The binder covers a surface of the DUF541 domain-containing protein from Campylobacterales made up of one face of a helix, a neighbouring strand with accessible backbone groups, and a hydrophobic stretch near the C terminus. It is a 66-residue, three-helix minibinder whose first helix makes most of the starting contacts. All structures here are computed, and every effect on binding is a prediction drawn from them, with no measurement behind it.

Target sequence: MKKHYLLFTCLPLSLFSYEVEFEKRFVKELKPDTLSTQIEITTKSNSIITVSKILNRFSKEIKSNNHVDIYFKNYLVYPLYKKDTNNLPKIISYLGKLQYKVSSNSASSLNSFIYSINQLKEKRQTSVELSSLSWKIKKSSEESAYELLRFQAIKWGNTYAKNLSVSLNTQCKIKAIKIKLNSNKADSSFTSFDKHDGFILPTFALENLALDALYSLDCK

Starting binder sequence: SPSEEQLNLFALMLLQVLSRLEKSGKNSPEEKKAIKEAKYLIKAIADGDSDRSIYDAAYKVLKKYQ

Backbone model:
Amino acid sequence: MKKHYLLFTCLPLSLFSYEVEFEKRFVKELKPDTLSTQIEITTKSNSIITVSKILNRFSKEIKSNNHVDIYFKNYLVYPLYKKDTNNLPKIISYLGKLQYKVSSNSASSLNSFIYSINQLKEKRQTSVELSSLSWKIKKSSEESAYELLRFQAIKWGNTYAKNLSVSLNTQCKIKAIKIKLNSNKADSSFTSFDKHDGFILPTFALENLALDALYSLDCK
Amino acid sequence: SPSEEQLNLFALMLLQVLSRLEKSGKNSPEEKKAIKEAKYLIKAIADGDSDRSIYDAAYKVLKKYQ
């Protein structure tokens, strides 16, 4: 039995594979769902004990409150000095500050809280300052929105790979999706718009959360 | 008619205006009048007064001093 030998060099089967990289941004508009403000209580006295006593009274009342979310607090006491031309600086009083950042989904709850704090003022040298009143997105709402955007990015990528495969008459598969969260905040402040309208009701702007997805596809 | 939510939002905005005006320490007669009005309106809203006149007065102060 003679074997016939073919003098063909066996060509290596080359699999041509190339990578396609591109970026896509996914955006979701959200209504701000929580009202946020900063509160500063300031008191001044010649006695550091009096300053501490007043601030502790406010702190105790605020700690017992369950109508608002408190997400920042700070307690500060400073001596105040009088300059003397012949002597060392002399302490003339103490300044105490108690700072909170608070939030609520209810304006009435927030107002009742701040009103109760204002009722604790006993002396002329105690003040309660409200600042940075704004609408914000609750952290849980933000996290839920980013979860939805991640799902959208993955789903879109799978559909895109299928469509590209058809268009190029090839097999394209997702190799990697790299996701970057992008907080392009718009501070939803209702203090910024009173000059353009006969302002009957305060308004708020929708916020955009963004996710950038970097796709790497292998095409064969 | 104004809602309770809207009135309480106005009260919070009035508290912000009041804080700013009292802190400046240099108030015109007109500003002193606004401080007195803001204090009255904040209390009225906190006491549950929802009358149209409270809303209109709060809006007028906020439009001028916000």

Each variant is built on, and compared with, the best design so far, called the template.

## Variant 1: position 15

Valine in place of Leu15, in the binder's first helix, is expected to help. Leucine rests against target Ile114, and valine keeps that contact while adding Leu130. Binder Leu12 also gains Ile114, although binder Ser19 loses its hydrogen bond to the Leu130 backbone. The shorter side chain may let the helix settle better against this hydrophobic patch. This variant becomes the template.

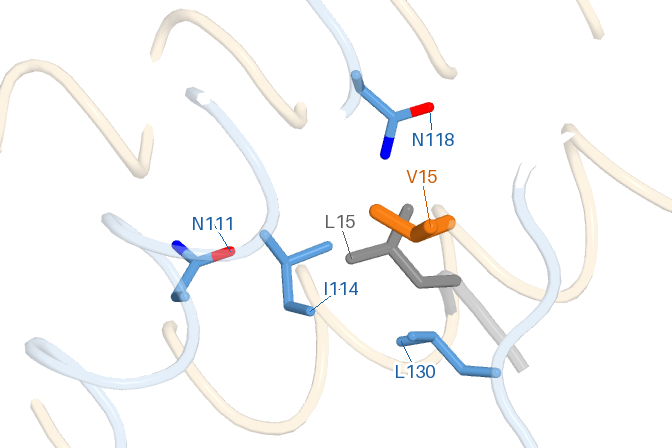
Valine (orange) in place of binder Leu15 (gray), with target Asn111, Ile114, Asn118 and Leu130 in blue. Only one of the repeated predictions is pictured each time, with dashes for its possible hydrogen bonds; the text follows the consensus of the predictions, so the two can differ.

## Variant 2: position 12

Phenylalanine in place of Leu12, in the first helix, is expected to hurt greatly. Leucine sits among target Leu110, Asn111, Ile114, Leu130 and Leu133, where helix meets strand. With phenylalanine the binder cannot be placed reliably, which suggests that the pocket has no room for a rigid ring.

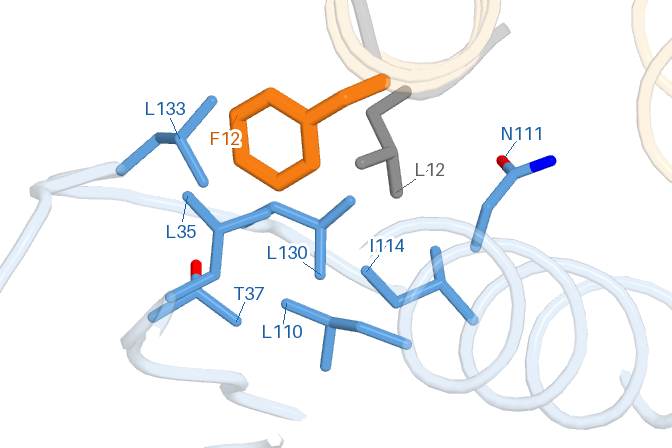
Phenylalanine in place of binder Leu12, with target Leu110, Ile114, Leu130 and Leu133.

## Variant 3: position 43

With isoleucine in place of Lys43, the second helix carries a change expected to hurt considerably. Lysine lies against target Tyr115, which isoleucine only grazes, and the salt bridge from binder Glu22 to target Lys121 disappears. A long, flexible chain probably reaches the ring more easily than a branched one.

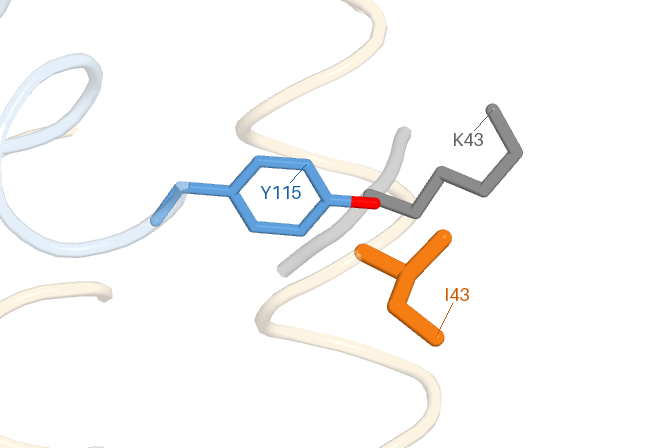
Isoleucine in place of binder Lys43, with target Tyr115.

## Variant 4: position 66

Arginine in place of Gln66, at the binder's C terminus, is expected to hurt. Glutamine contacts target Phe199 and hydrogen bonds to the Ile200 backbone. Arginine instead bonds to the backbone of Phe190 and Thr191 and touches Phe193. The binder shifts, and its Met13 and Tyr59 lose Phe199, a loss the new bonds apparently do not offset.

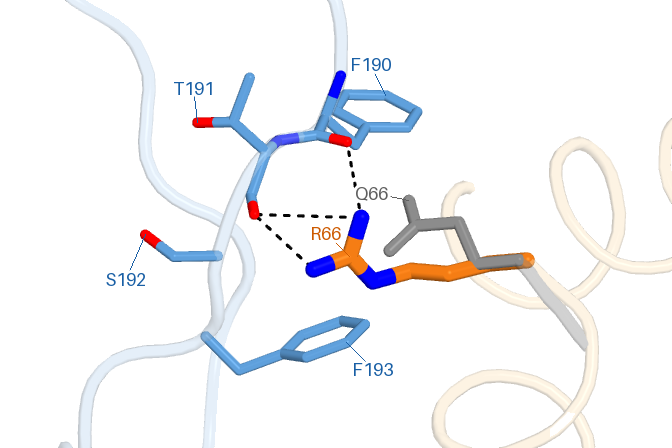
Arginine in place of binder Gln66, with target Phe190, Thr191 and Phe193, and the old binder laid onto the new pose.

## Variant 5: positions 9, 43 and 66

Valine in place of Leu9, glutamate in place of Lys43 and isoleucine in place of Gln66 are together expected to hurt. In the first helix, position 9 trades target Leu35 and Ala107 for Phe190. Binder Glu43 scarcely reaches target Tyr115, and the terminal isoleucine meets Phe193, giving up Phe199 and the bond to Ile200. The binder again shifts, and no single change can be blamed.

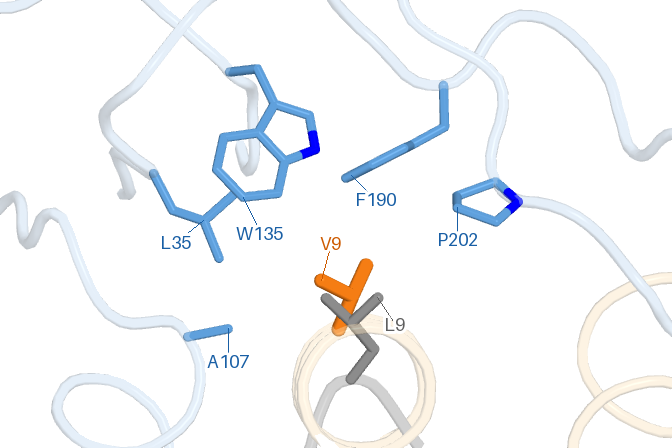
Valine in place of binder Leu9, with target Leu35, Ala107 and Phe190.

## Variant 6: position 6

Glutamate in place of Gln6, in the first helix, is expected to make little difference. Glutamine only brushes target Leu201, whereas glutamate hydrogen bonds to target His196. The cost of drawing a charged group out of water may cancel that gain. The template keeps glutamine.

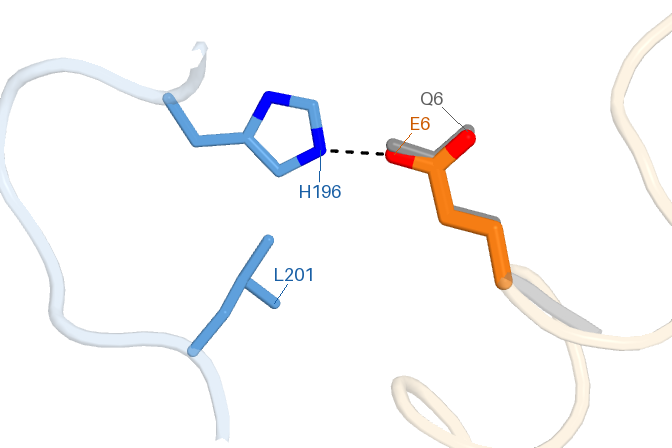
Glutamate in place of binder Gln6, with target His196 and Leu201.

## Variant 7: position 11

Arginine in place of Ala11, also in the first helix, is expected to hurt severely. Alanine makes marginal contact with target Asn111, and the arginine variant has no dependable bound arrangement. The small residue may be what allows a close approach to the target helix.

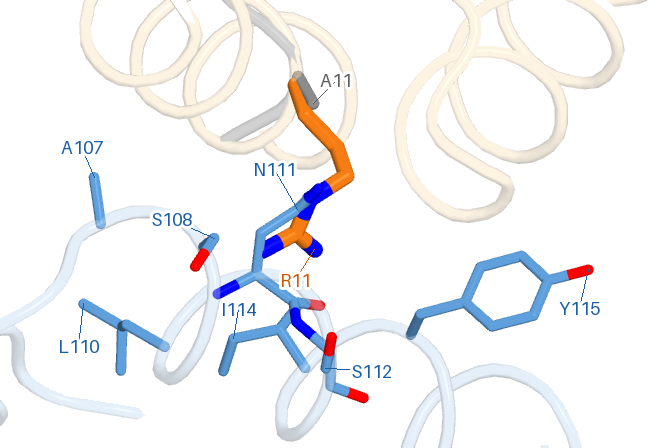
Arginine in place of binder Ala11, laid onto the earlier design's pose, with target Ser108, Asn111 and Tyr115.

## Variant 8: positions 10, 46 and 61

Tyrosine in place of Phe10, tyrosine in place of Ala46 and isoleucine in place of Val61, one in each helix, are jointly expected to help. Phe10 lies against target Phe199 and Leu201, whereas Tyr10 hydrogen bonds to the Ile200 backbone and contacts Pro202. Binder Tyr46 keeps alanine's contact with target Tyr115 and extends to Ser112. Neither residue at position 61 engages the target consistently. The added hydroxyl at 10 and broader surface at 46 are plausible contributors, though neither is isolated here. All three changes enter the template.

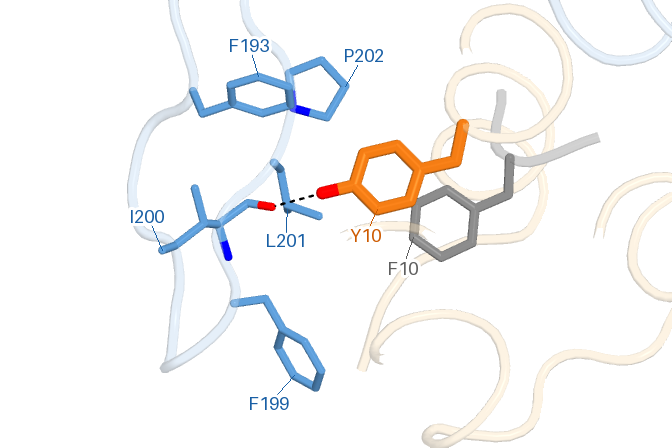
Tyrosine in place of binder Phe10, with target Phe199, Ile200, Leu201 and Pro202.

## Variant 9: position 9

Phenylalanine in place of Leu9 is expected to hurt substantially. This first-helix leucine now fills a pocket of target Leu35, Ala107, Trp135, Phe190 and Pro202. The ring adds Leu133 and Phe204 but loses Ala107, and binder Met13 parts from Pro202. The contacts alone do not explain so large a penalty, although crowding is possible.

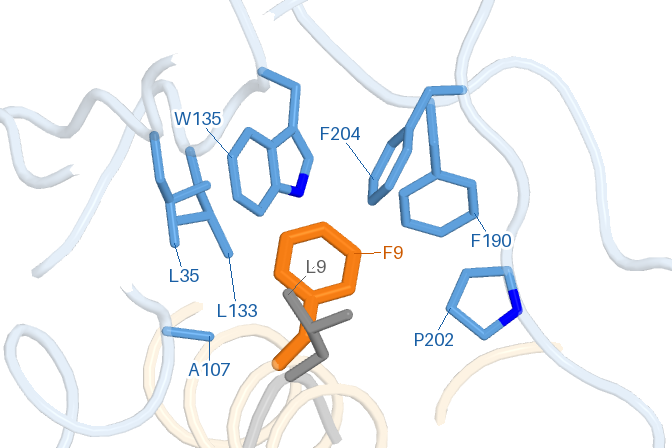
Phenylalanine in place of binder Leu9, with target Leu35, Leu133, Trp135, Phe190, Pro202 and Phe204.

## Variant 10: positions 1, 2 and 16

Combining valine in place of Ser1, tyrosine in place of Pro2 and histidine in place of Gln16 is expected to hurt greatly. In the first helix, Gln16 lies along target Leu130 and Ser131 and hydrogen bonds to the backbone of Ser132 and Leu133. Histidine retains only a faint contact with Leu130, perhaps because its ring cannot match the amide's reach and geometry. The binder's N-terminal loop also loses target Phe199, so the cause may be shared.

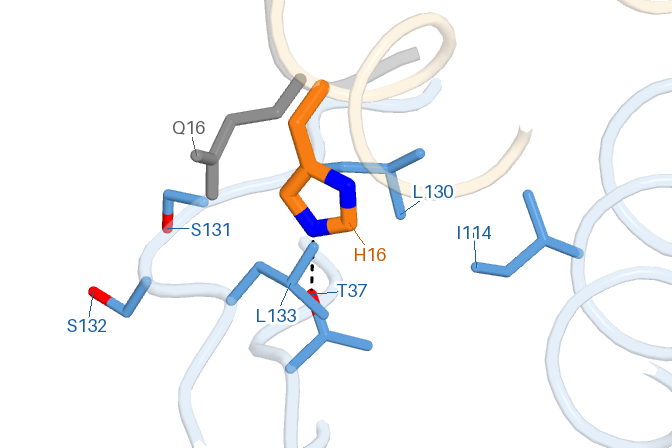
Histidine in place of binder Gln16, with target Leu130, Ser131, Ser132 and Leu133.

## Variant 11: position 46

In the second helix, aspartate in place of Tyr46 is expected to hurt markedly. Aspartate still touches target Tyr115 and forms a hydrogen bond to Ser112, but a small carboxylate is probably a poor substitute for a ring covering both. Farther away, binder Gln16 and Ser19 lose their bonds to the target backbone.

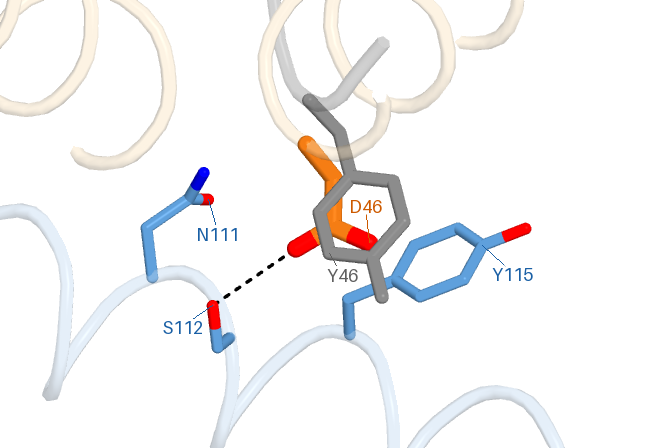
Aspartate in place of binder Tyr46, with target Asn111, Ser112 and Tyr115.

## Variant 12: position 5

Phenylalanine in place of Glu5, early in the first helix, is expected to hurt. Both residues contact target Ala107, but the ring gains Trp135 at the expense of a hydrogen bond to the Ala107 backbone. Glutamate probably suits this spot because backbone amides at the start of a helix favor an acidic partner.

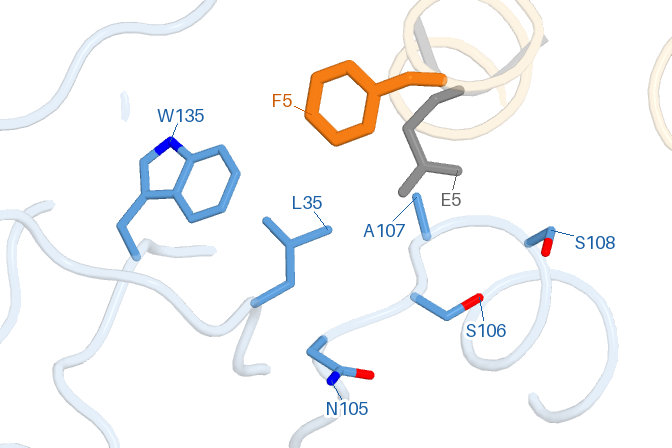
Phenylalanine in place of binder Glu5, with target Ser106, Ala107 and Trp135.

## Variant 13: positions 1, 6 and 62

Glycine in place of Ser1, leucine in place of Gln6 and tyrosine in place of Leu62 are expected to help as a set. The N-terminal residue still only skims target Phe199. Binder Leu6 keeps glutamine's contact with target Leu201 and adds Phe199, while third-helix Tyr62 reaches target Phe193 from a position that had no stable contact. Wider coverage of the hydrophobic stretch may explain the gain, though the contributions cannot be separated. All three changes are carried forward.

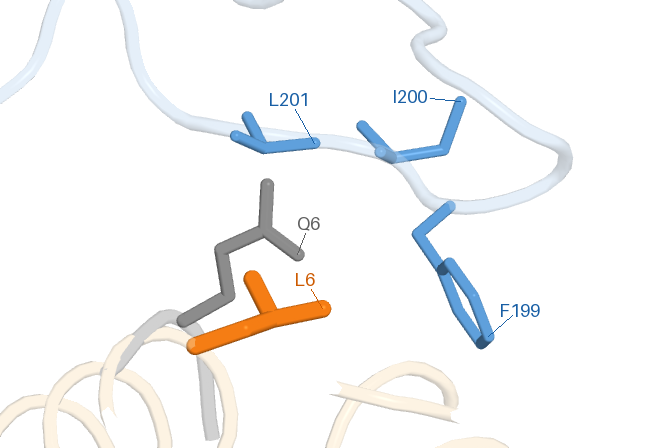
Leucine in place of binder Gln6, with target Phe199, Ile200 and Leu201.

## Variant 14: position 4

Isoleucine in place of Glu4 is expected to hurt severely. Glutamate hardly meets target Ser108, yet the variant yields no trustworthy placement of the binder. Direct contacts do not account for this. An acidic residue may stabilize the beginning of the binder's first helix.

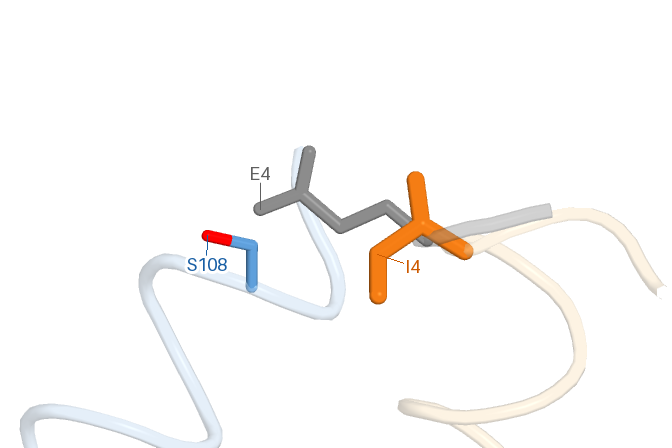
Isoleucine in place of binder Glu4, laid onto the earlier design's pose, with target Ser108.

## Variant 15: positions 46, 52 and 62

Together, histidine in place of Tyr46, glutamine in place of Arg52 and leucine in place of Tyr62 are expected to hurt a great deal. Histidine keeps target Tyr115 but loses Ser112. In the third helix, Gln52 lacks arginine's contact with target Phe199 and its bond to the Gly198 backbone, and Leu62 no longer meets Phe193. Each new side chain is shorter, so lost reach is a plausible common cause.

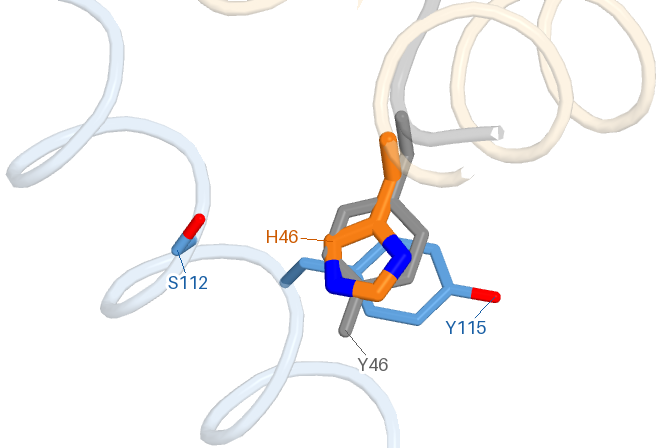
Histidine in place of binder Tyr46, with target Ser112 and Tyr115.

## Variant 16: positions 4, 8 and 45

Glutamine in place of Glu4, aspartate in place of Asn8 and leucine in place of Ile45 form a combination expected to hurt considerably. First-helix Asn8 rests against target Ala107, Ser108 and Asn111 and hydrogen bonds to the last. Aspartate, whose side chain lacks a donor, keeps the first two contacts but holds Asn111 only through a backbone hydrogen bond. Binder positions 4 and 45 lose their glancing contacts, and binder Leu12 loses target Ile114. The effect of each change remains unresolved.

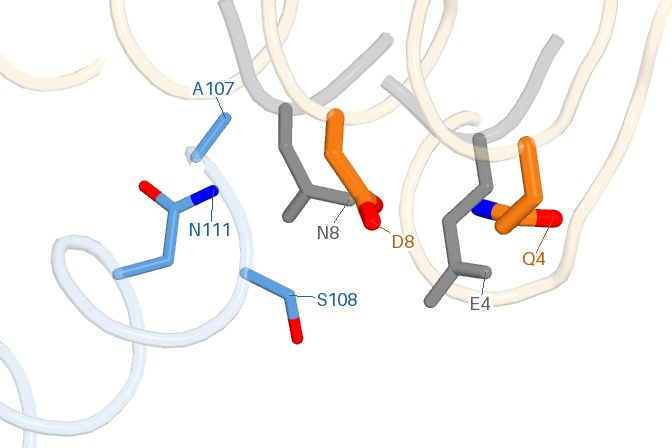
Aspartate in place of binder Asn8 and glutamine in place of Glu4, with target Ala107, Ser108 and Asn111.

## Variant 17: position 55

Valine in place of Tyr55, in the third helix, is expected to hurt. Tyrosine lies against target Phe199 and hydrogen bonds to the Ile200 backbone. Valine only grazes Phe199, which suggests that this position benefits from a long ring with a polar tip.

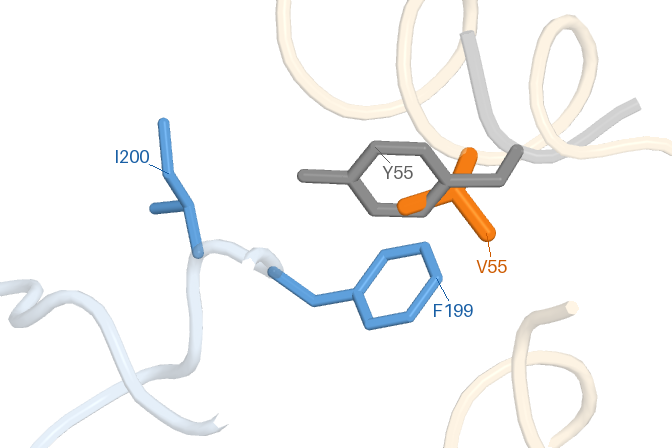
Valine in place of binder Tyr55, with target Phe199 and Ile200.

## The resulting design

Variant 13 is the best design overall, and its predicted binding is far better than that of the starting binder, with a confidently modelled interface. It differs from the start by Gly1, Leu6, Tyr10, Val15, Tyr46, Ile61 and Tyr62.

Final binder sequence: GPSEELLNLYALMLVQVLSRLEKSGKNSPEEKKAIKEAKYLIKAIYDGDSDRSIYDAAYKIYKKYQ

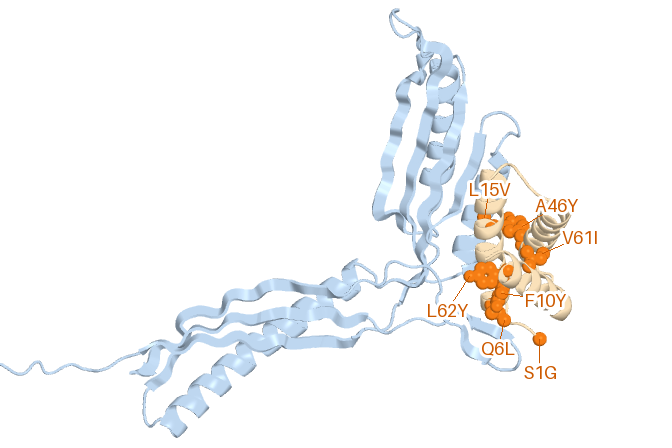
The final complex, with the target in pale blue, the binder in pale orange and side chains that differ from the start as orange spheres.

Against this target, the predictions favor a first helix with closely fitted aliphatic side chains: leucine at 9 and 12 in the hydrophobic pockets, and valine at 15 beside target Leu130. Polar binder residues flank this core, with Glu5 bonding to the target's Ala107 backbone, Asn8 to Asn111, and Gln16 to the backbone of Ser132 and Leu133. Support for the two amides comes from combined changes.

On the second helix, the predictions favor lysine at 43 and tyrosine at 46, near target Tyr115. The target stretch from Phe193 to Leu201 appears to suit side chains that cover its hydrophobic groups or bond to its backbone. Binder Tyr55 does both, and Leu6, Tyr10, Arg52 and Tyr62 have support as parts of combinations.

The predictions argue against phenylalanine at binder positions 5, 9 or 12, arginine at 11 or 66, isoleucine at 4 or 43, and aspartate at 46. They favor keeping Glu4 and the small Ala11 despite their slight contacts, and they show no consistent reward for a new contact that displaces an existing one.